Researcher: The target is a DUF1579 domain-containing protein from Alphaproteobacteria.

Target sequence: MPMRCTRVFRSFGKGWIELDARWEMGGRGEYREIAMFGPMPDGTLGFRSFTNDGKRSEGRLADGTDIHPEAIAFEAEMPAGVARVIYWPLEGETGFNFAVESRTKKGWNRFMRLEFLPDADRS

Starting binder: MSKVYRLIYADIDPDADPDLYPYPGKRPIKTGASDEEATREYRRKYGDFTVEFSFEEFLELARRIDRNARRRANGEEPEQ

Predicted complex (target, then binder):
């Protein structure tokens, strides 16, 4: 069954960015995450996210250039460990890759990779 | 002209732990207003006007925020 997921980026207020992530689960429910990116109290770029099942998380800008020179990555301490969330452009297209990796003794283990295209680019 | 991005490919470890990164998995979704409450707090504090933009604009804005944080730490004026 193909999973339907959408992402929308919005700016608002004093330099904050909202990422509205929605997963459609067979018409009976929607899993939703709102991630807010902006200056954390110490002034560095970070994010806080909130889900419709009550989860909360927080992350800070991290190096993602091992993945892609244009990547934007964040490290977050999650209940089950440290995760890295990475965004980078698709090759030759206007969409983007999204990946999540867990911290290991030897580096990072990727357990999720998604690709997104804008609706205007679909034929 | 929509700036909505749609999933076209997914490779998710079937054993992925939602406590390591939130995603729906196979469990029933428990709906509520908790994410709406939290985002209302941020919107009230920082503004409620929103403009949709592209992934490329997200990258540009994120990098500008990061550069301005570094400039502020150095006692410099922020970039436009």
């Amino acid at each position: 069954m193909p999973m339907r997921c959408t992402r929308v980026f919005r700016s608002f207020g004093k330099g904050w960015i909202e990422l509205d992530a929605r997963w459609e689960m067979g018409g009976r429910g929607e899993y939703r995450e709102i991630a807010m990116f902006g200056p954390m109290p110490d002034g560095t770029l970070g994010f806080r996210s909130f889900t419709n099942d009550g989860k909360r998380s927080e992350g800070r800008l991290a190096d993602g250039t091992d993945i892609h020179p244009e990547a934007i990555a964040f490290e977050a301490e999650m209940p089950a460990g440290v995760a890295r969330v990475i965004y980078w452009p698709l090759e030759g297209e206007t969409g983007f890759n999204f990946a999540v990796e867990s911290r290991t003794k030897k580096g990072w283990n990727r357990f999720m990779r998604l690709e997104f295209l804008p609706d205007a680019d679909r034929s | 002209m929509s700036k909505v991005y749609r999933l076209i490919y997914a490779d998710i470890d079937p054993d992925a732990d939602p406590d390591l990164y939130p995603y729906p998995g196979k469990r029933p979704i428990k709906t509520g207003a908790s994410d709406e409450e939290a985002t209302r707090e941020y919107r009230r504090k920082y503004g409620d006007f929103t403009v949709e933009f592209s992934f490329e604009e997200f990258l540009e804005l994120a990098r500008r925020i990061d550069r301005n944080a570094r400039r502020r730490a150095n006692g410099e004026e922020p970039e436009q």

Modeller: All structures and binding effects here are computed predictions, not laboratory measurements.

Researcher: If the first round tries Leu59 to Pro in the binder, what outcome would you anticipate?

Modeller: Essentially no change in predicted binding, so the start remains the running best. Proline can strain a helix, yet here in the second helix it touches target Ile72 just as leucine does.

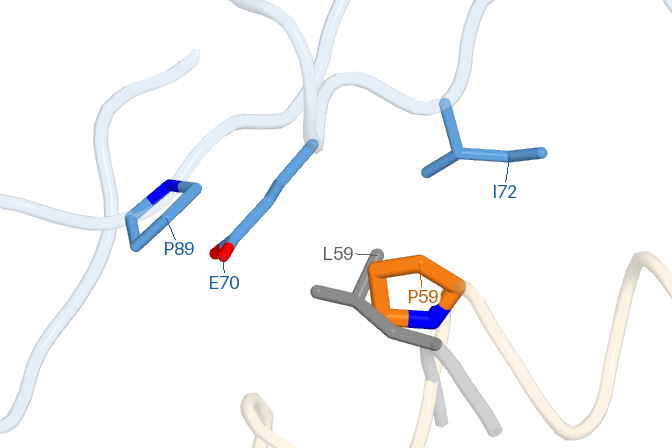
Binder Leu59 to Pro, with the old side chain gray, the new one orange, and target Glu70, Ile72 and Pro89 blue. Here and below, any dashes link polar atoms that lie close in one sampled model; the discussion ignores those that don't recur across predictions.

Researcher: How would you describe the impact of Pro24 to Asp?

Modeller: Negligible, the predictions suggest. This loop proline rests against target Trp23, Met25 and Tyr31, whereas aspartate finds no lasting partner. The contacts don't explain why that loss is tolerated.

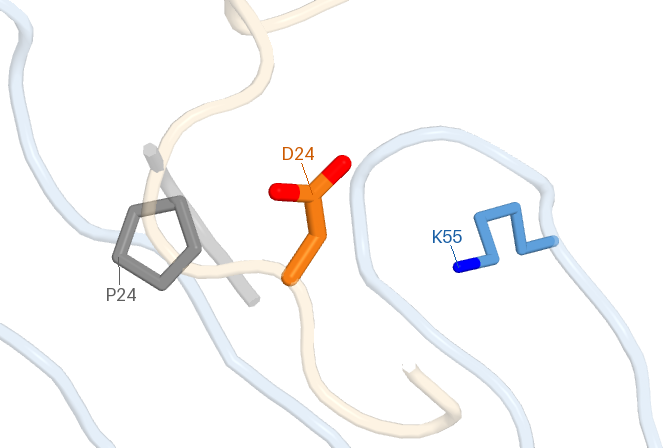
Binder Pro24 to Asp with target Lys55, the old binder overlaid on the new pose.

Researcher: Does the Leu7 to Val variant outperform the running best?

Modeller: No, they are predicted to perform alike. In the binder's first strand, the smaller valine keeps the backbone hydrogen bond to target Cys5 and still meets Cys5, Leu114 and Phe116.

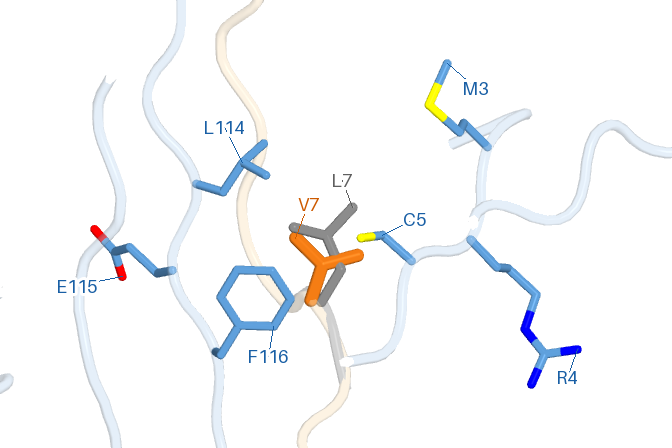
Binder Leu7 to Val beside target Cys5, Leu114 and Phe116.

Researcher: How would binding shift with Leu7 to Pro?

Modeller: It is not expected to shift. Proline, which has no amide hydrogen, loses the backbone bond to target Cys5 and the contact with Leu114. Binder Ala10 now reaches Leu114, which may compensate.

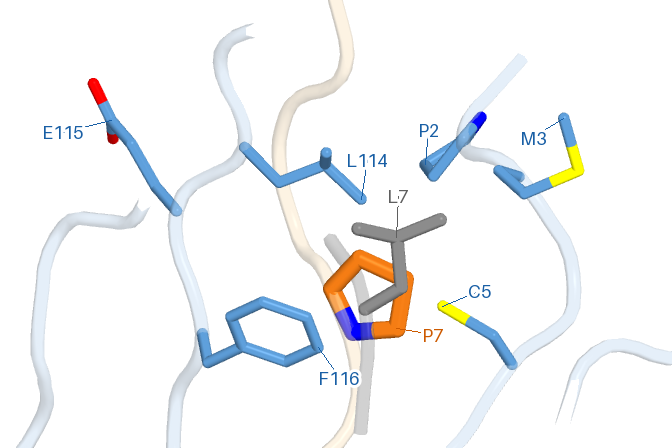
Binder Leu7 to Pro near target Cys5, Leu114 and Phe116.

Researcher: What's the binding outcome of Tyr5 to Arg together with Ala62 to Gly?

Modeller: A large predicted reduction, with no reliable placement of the binder. Tyr5, in the first strand, lies against target Phe9, Phe96 and Phe116, a nonpolar patch that probably suits arginine poorly. Ala62 only grazes target Ile17 and Leu45, but glycine could loosen the second helix. This round cannot separate the effects.

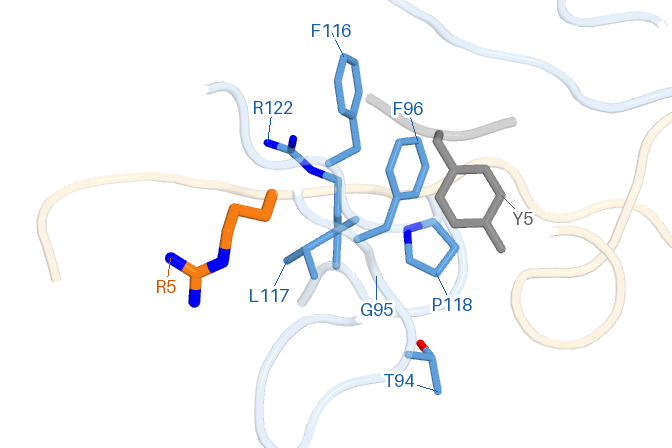
Binder Tyr5 to Arg, overlaid on the earlier pose, near target Phe96, Phe116 and Pro118.

Researcher: If you tried Leu7 to Gly, what would you anticipate?

Modeller: Essentially no change in modelled binding. Glycine gives up the packing against target Cys5, Leu114 and Phe116 but keeps the backbone bond. With valine and proline also tolerated, this side chain seems to contribute little.

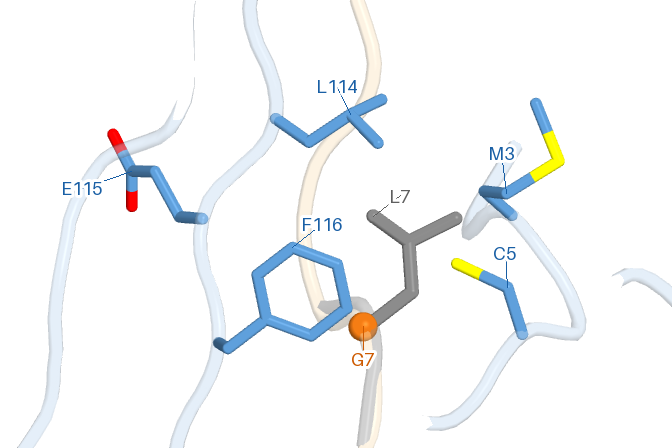
Binder Leu7 to Gly opposite target Cys5, Leu114 and Phe116.

Researcher: How would you describe the impact of Arg43 to Met?

Modeller: Negative, by prediction. Methionine preserves the first helix's contact with target Phe12 but cannot form arginine's salt bridge to Glu18. That charge pair probably matters, though binder Tyr42 also loses touch with target Phe50.

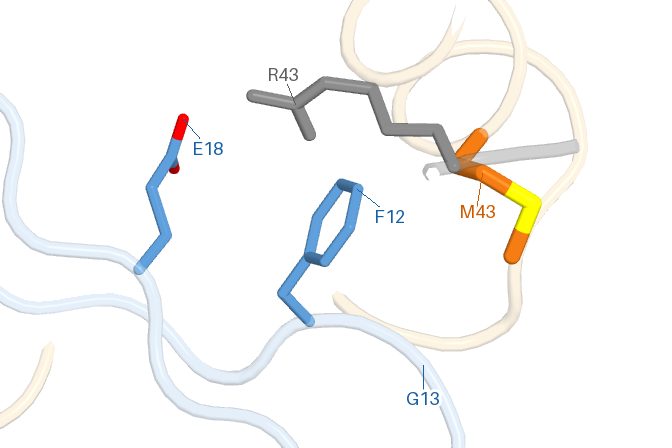
Binder Arg43 to Met beside target Phe12, Gly13 and Glu18.

Researcher: Does Tyr5 to Ile outperform the running best?

Modeller: No, it is predicted to underperform by a wide margin, leaving no dependable bound arrangement. So replacing Tyr5 alone is enough to do this. Isoleucine is hydrophobic too, which suggests that the target's phenylalanine cluster needs the reach and flat face of an aromatic ring.

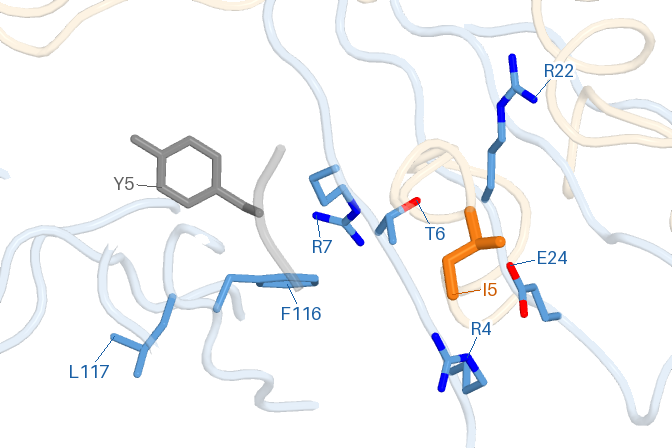
Binder Tyr5 to Ile, overlaid on the earlier pose, with target Arg7, Phe116 and Leu117.

Researcher: How would binding shift if the binder took on Asp11 to Tyr and Ile65 to Gln?

Modeller: The predictions show no real shift. Tyr11 keeps the first strand's backbone bond to target Arg113 and adds contact with Phe111. In the second helix, Gln65 stays against target Leu45 and trades contact with Gly38 for a hydrogen bond to the Gly15 backbone.

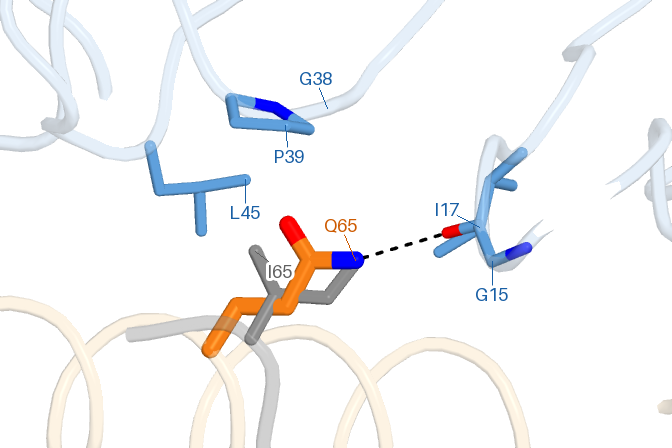
Binder Ile65 to Gln among target Gly15, Gly38 and Leu45.

Researcher: What's the outcome of Phe55 to Met?

Modeller: A reduction in predicted binding. From the second helix, phenylalanine contacts target Phe9, Tyr87, Trp88, Pro89 and Phe96. Methionine misses Trp88 and Pro89, so a slim, flexible chain probably fills this aromatic site less well.

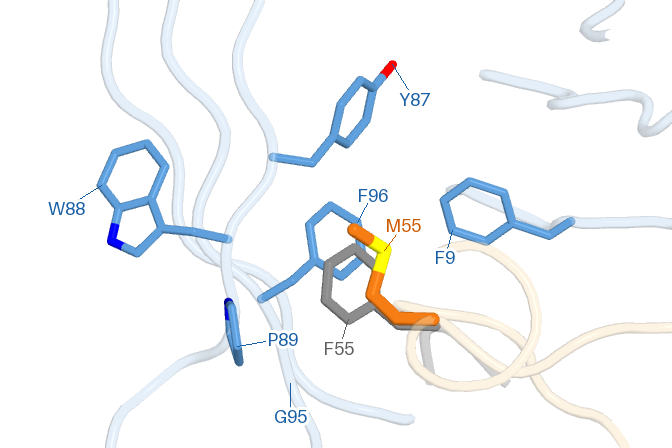
Binder Phe55 to Met among target Phe9, Tyr87, Trp88, Pro89 and Phe96.

Researcher: What would you anticipate from Ile29 to Val with Val51 to Arg?

Modeller: Essentially no predicted change. The shorter loop residue Val29 loses target Met25 but retains Glu30 and Tyr31. Arg51 preserves the second strand's backbone pairing with target Ser11, an interaction that needs no particular side chain.

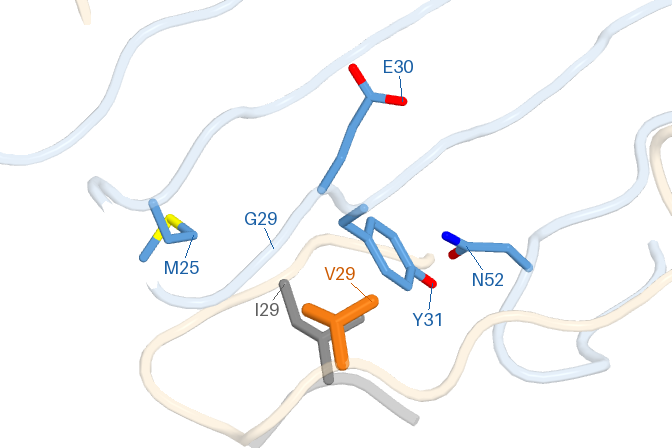
Binder Ile29 to Val near target Met25, Glu30 and Tyr31.

Researcher: What impact does Asp13 to Glu have on binding?

Modeller: A negligible one, as modelled. This loop residue grows longer but keeps its charge, along with its packing and backbone hydrogen bond to target Phe111.

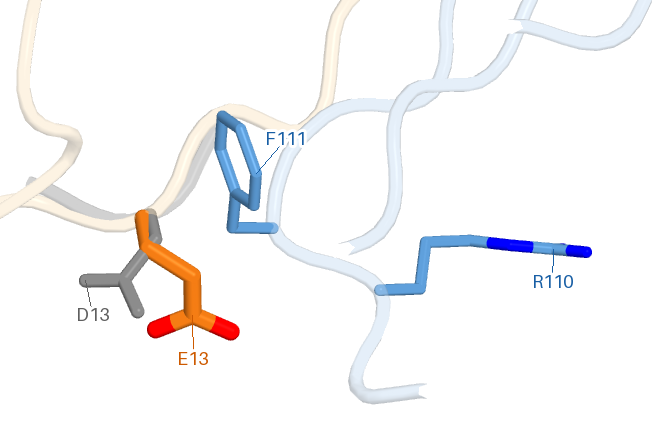
Binder Asp13 to Glu beside target Arg110 and Phe111.

Researcher: Does Ile12 to Phe plus Lys30 to Arg outperform the running best?

Modeller: No, their computed binding is alike. In the first strand, Phe12 keeps target Met112 and exchanges Leu114 for Met1, one nonpolar partner for another. Loop position 30 only brushes target Asn52 and Asp53 with either side chain.

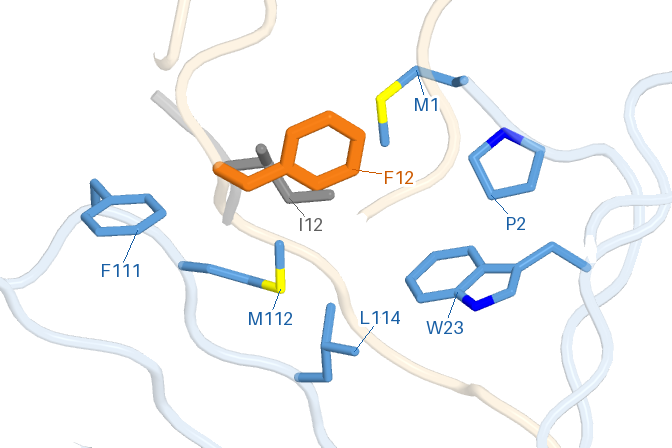
Binder Ile12 to Phe near target Met1, Met112 and Leu114.

Researcher: How would binding shift with Phe58 to Ile and Ala69 to Lys?

Modeller: It is predicted to weaken sharply, and the binder's position becomes uncertain. Both sit in the second helix. Isoleucine may fail to fill the ring's place against target Phe9, Ile17 and Phe37, while lysine adds bulk and charge where alanine skims Gly43 and Thr44. Either or both could be responsible.

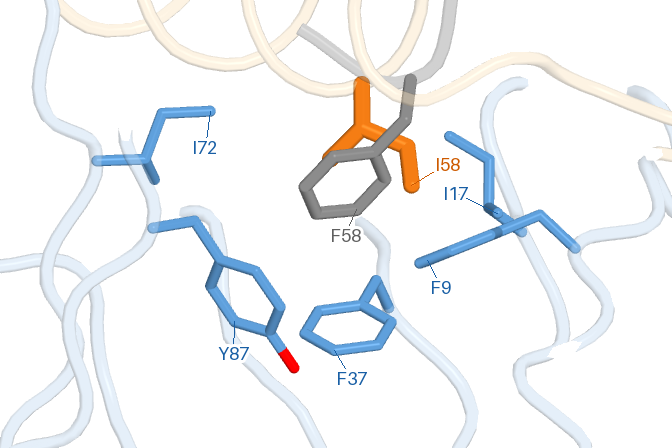
Binder Phe58 to Ile among target Phe9, Ile17 and Phe37.

Researcher: What's the binding outcome of Phe53 to Leu?

Modeller: A predicted improvement, making this the running best. In the loop before the second helix, leucine keeps the backbone bond to target Phe9 and the contacts with Phe9, Arg10, Ser11 and Ile17. Binder Phe58 now reaches target Ile72, and binder Ile65 meets target Ile17. The smaller side chain may let the helix settle, although its own contacts don't explain the gain.

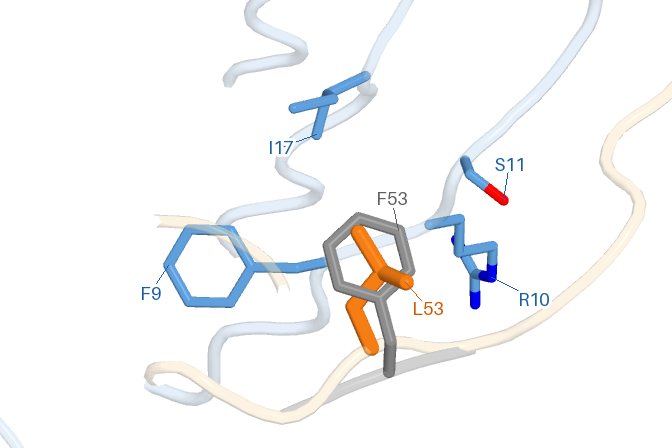
Binder Phe53 to Leu against target Phe9, Arg10, Ser11 and Ile17.

Researcher: If you added Asp35 to Pro to that design, what would you anticipate?

Modeller: An improvement in predicted binding, so it joins Leu53 in the running best. Before the substitution, Asp35 touches target Arg32 and forms a salt bridge with it. Proline gives up the bridge but nestles against Arg32, Ile34, Phe50, Thr51 and Asn52. Its ring probably suits this partly nonpolar surface, and its place early in the first helix is one where proline is usually tolerated.

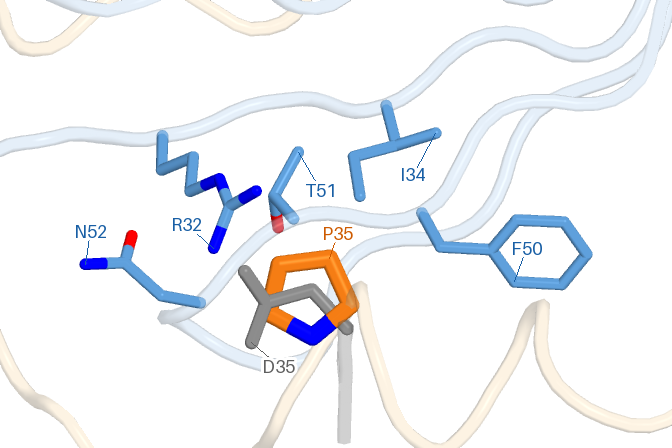
Binder Asp35 to Pro beside target Arg32, Ile34, Phe50, Thr51 and Asn52.

Researcher: How would you describe the impact of Ala38 to Lys with Ala69 to Ile?

Modeller: Positive, according to the predictions, and both are carried forward. In the second helix, Ala69 touches only target Thr44, whereas isoleucine also reaches Pro39, Gly43 and Leu45. In the first helix, Lys38 keeps alanine's contact with target Phe50 but approaches the similarly charged Arg56. The broader packing at 69 is a plausible cause, but neither substitution is tested alone.

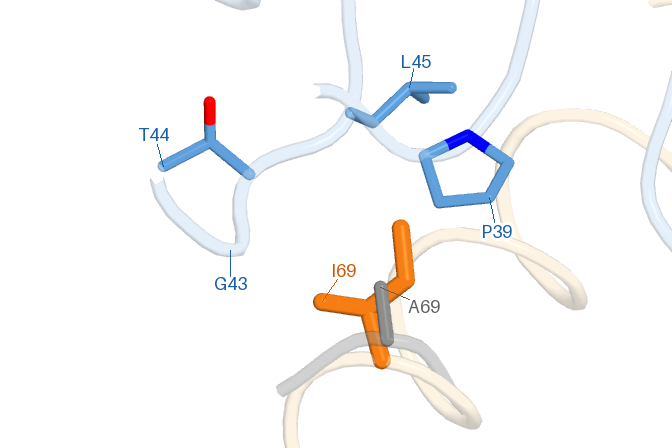
Binder Ala69 to Ile against target Pro39, Gly43, Thr44 and Leu45.

Researcher: Which design ranks best overall?

Modeller: The one combining Phe53 to Leu, Asp35 to Pro, Ala38 to Lys and Ala69 to Ile, which is predicted to bind far better than the start.

Its sequence: MSKVYRLIYADIDPDADPDLYPYPGKRPIKTGASPEEKTREYRRKYGDFTVELSFEEFLELARRIDRNIRRRANGEEPEQ

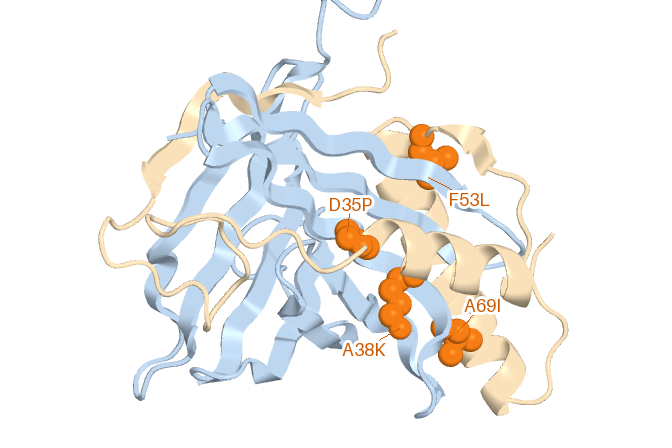
The final complex, with the target pale blue, the binder pale orange and side chains that differ from the start as orange spheres.

Researcher: What does this target want from a binder?

Modeller: The predictions favor binder strands that pair with the target's backbone, supported by aromatic side chains around target Phe9. That means tyrosine at binder position 5, phenylalanine at 55 and probably phenylalanine at 58, which is changed only in a pair. They also favor a positive charge at 43 facing target Glu18, leucine over phenylalanine at 53, proline at 35, and isoleucine at 69 together with lysine at 38.

Binder positions 7, 13, 24 and 59 tolerate the substitutions tried without benefiting. The predictions argue against replacing the rings at 5 or 55, removing the charge at 43, or combining isoleucine at 58 with lysine at 69.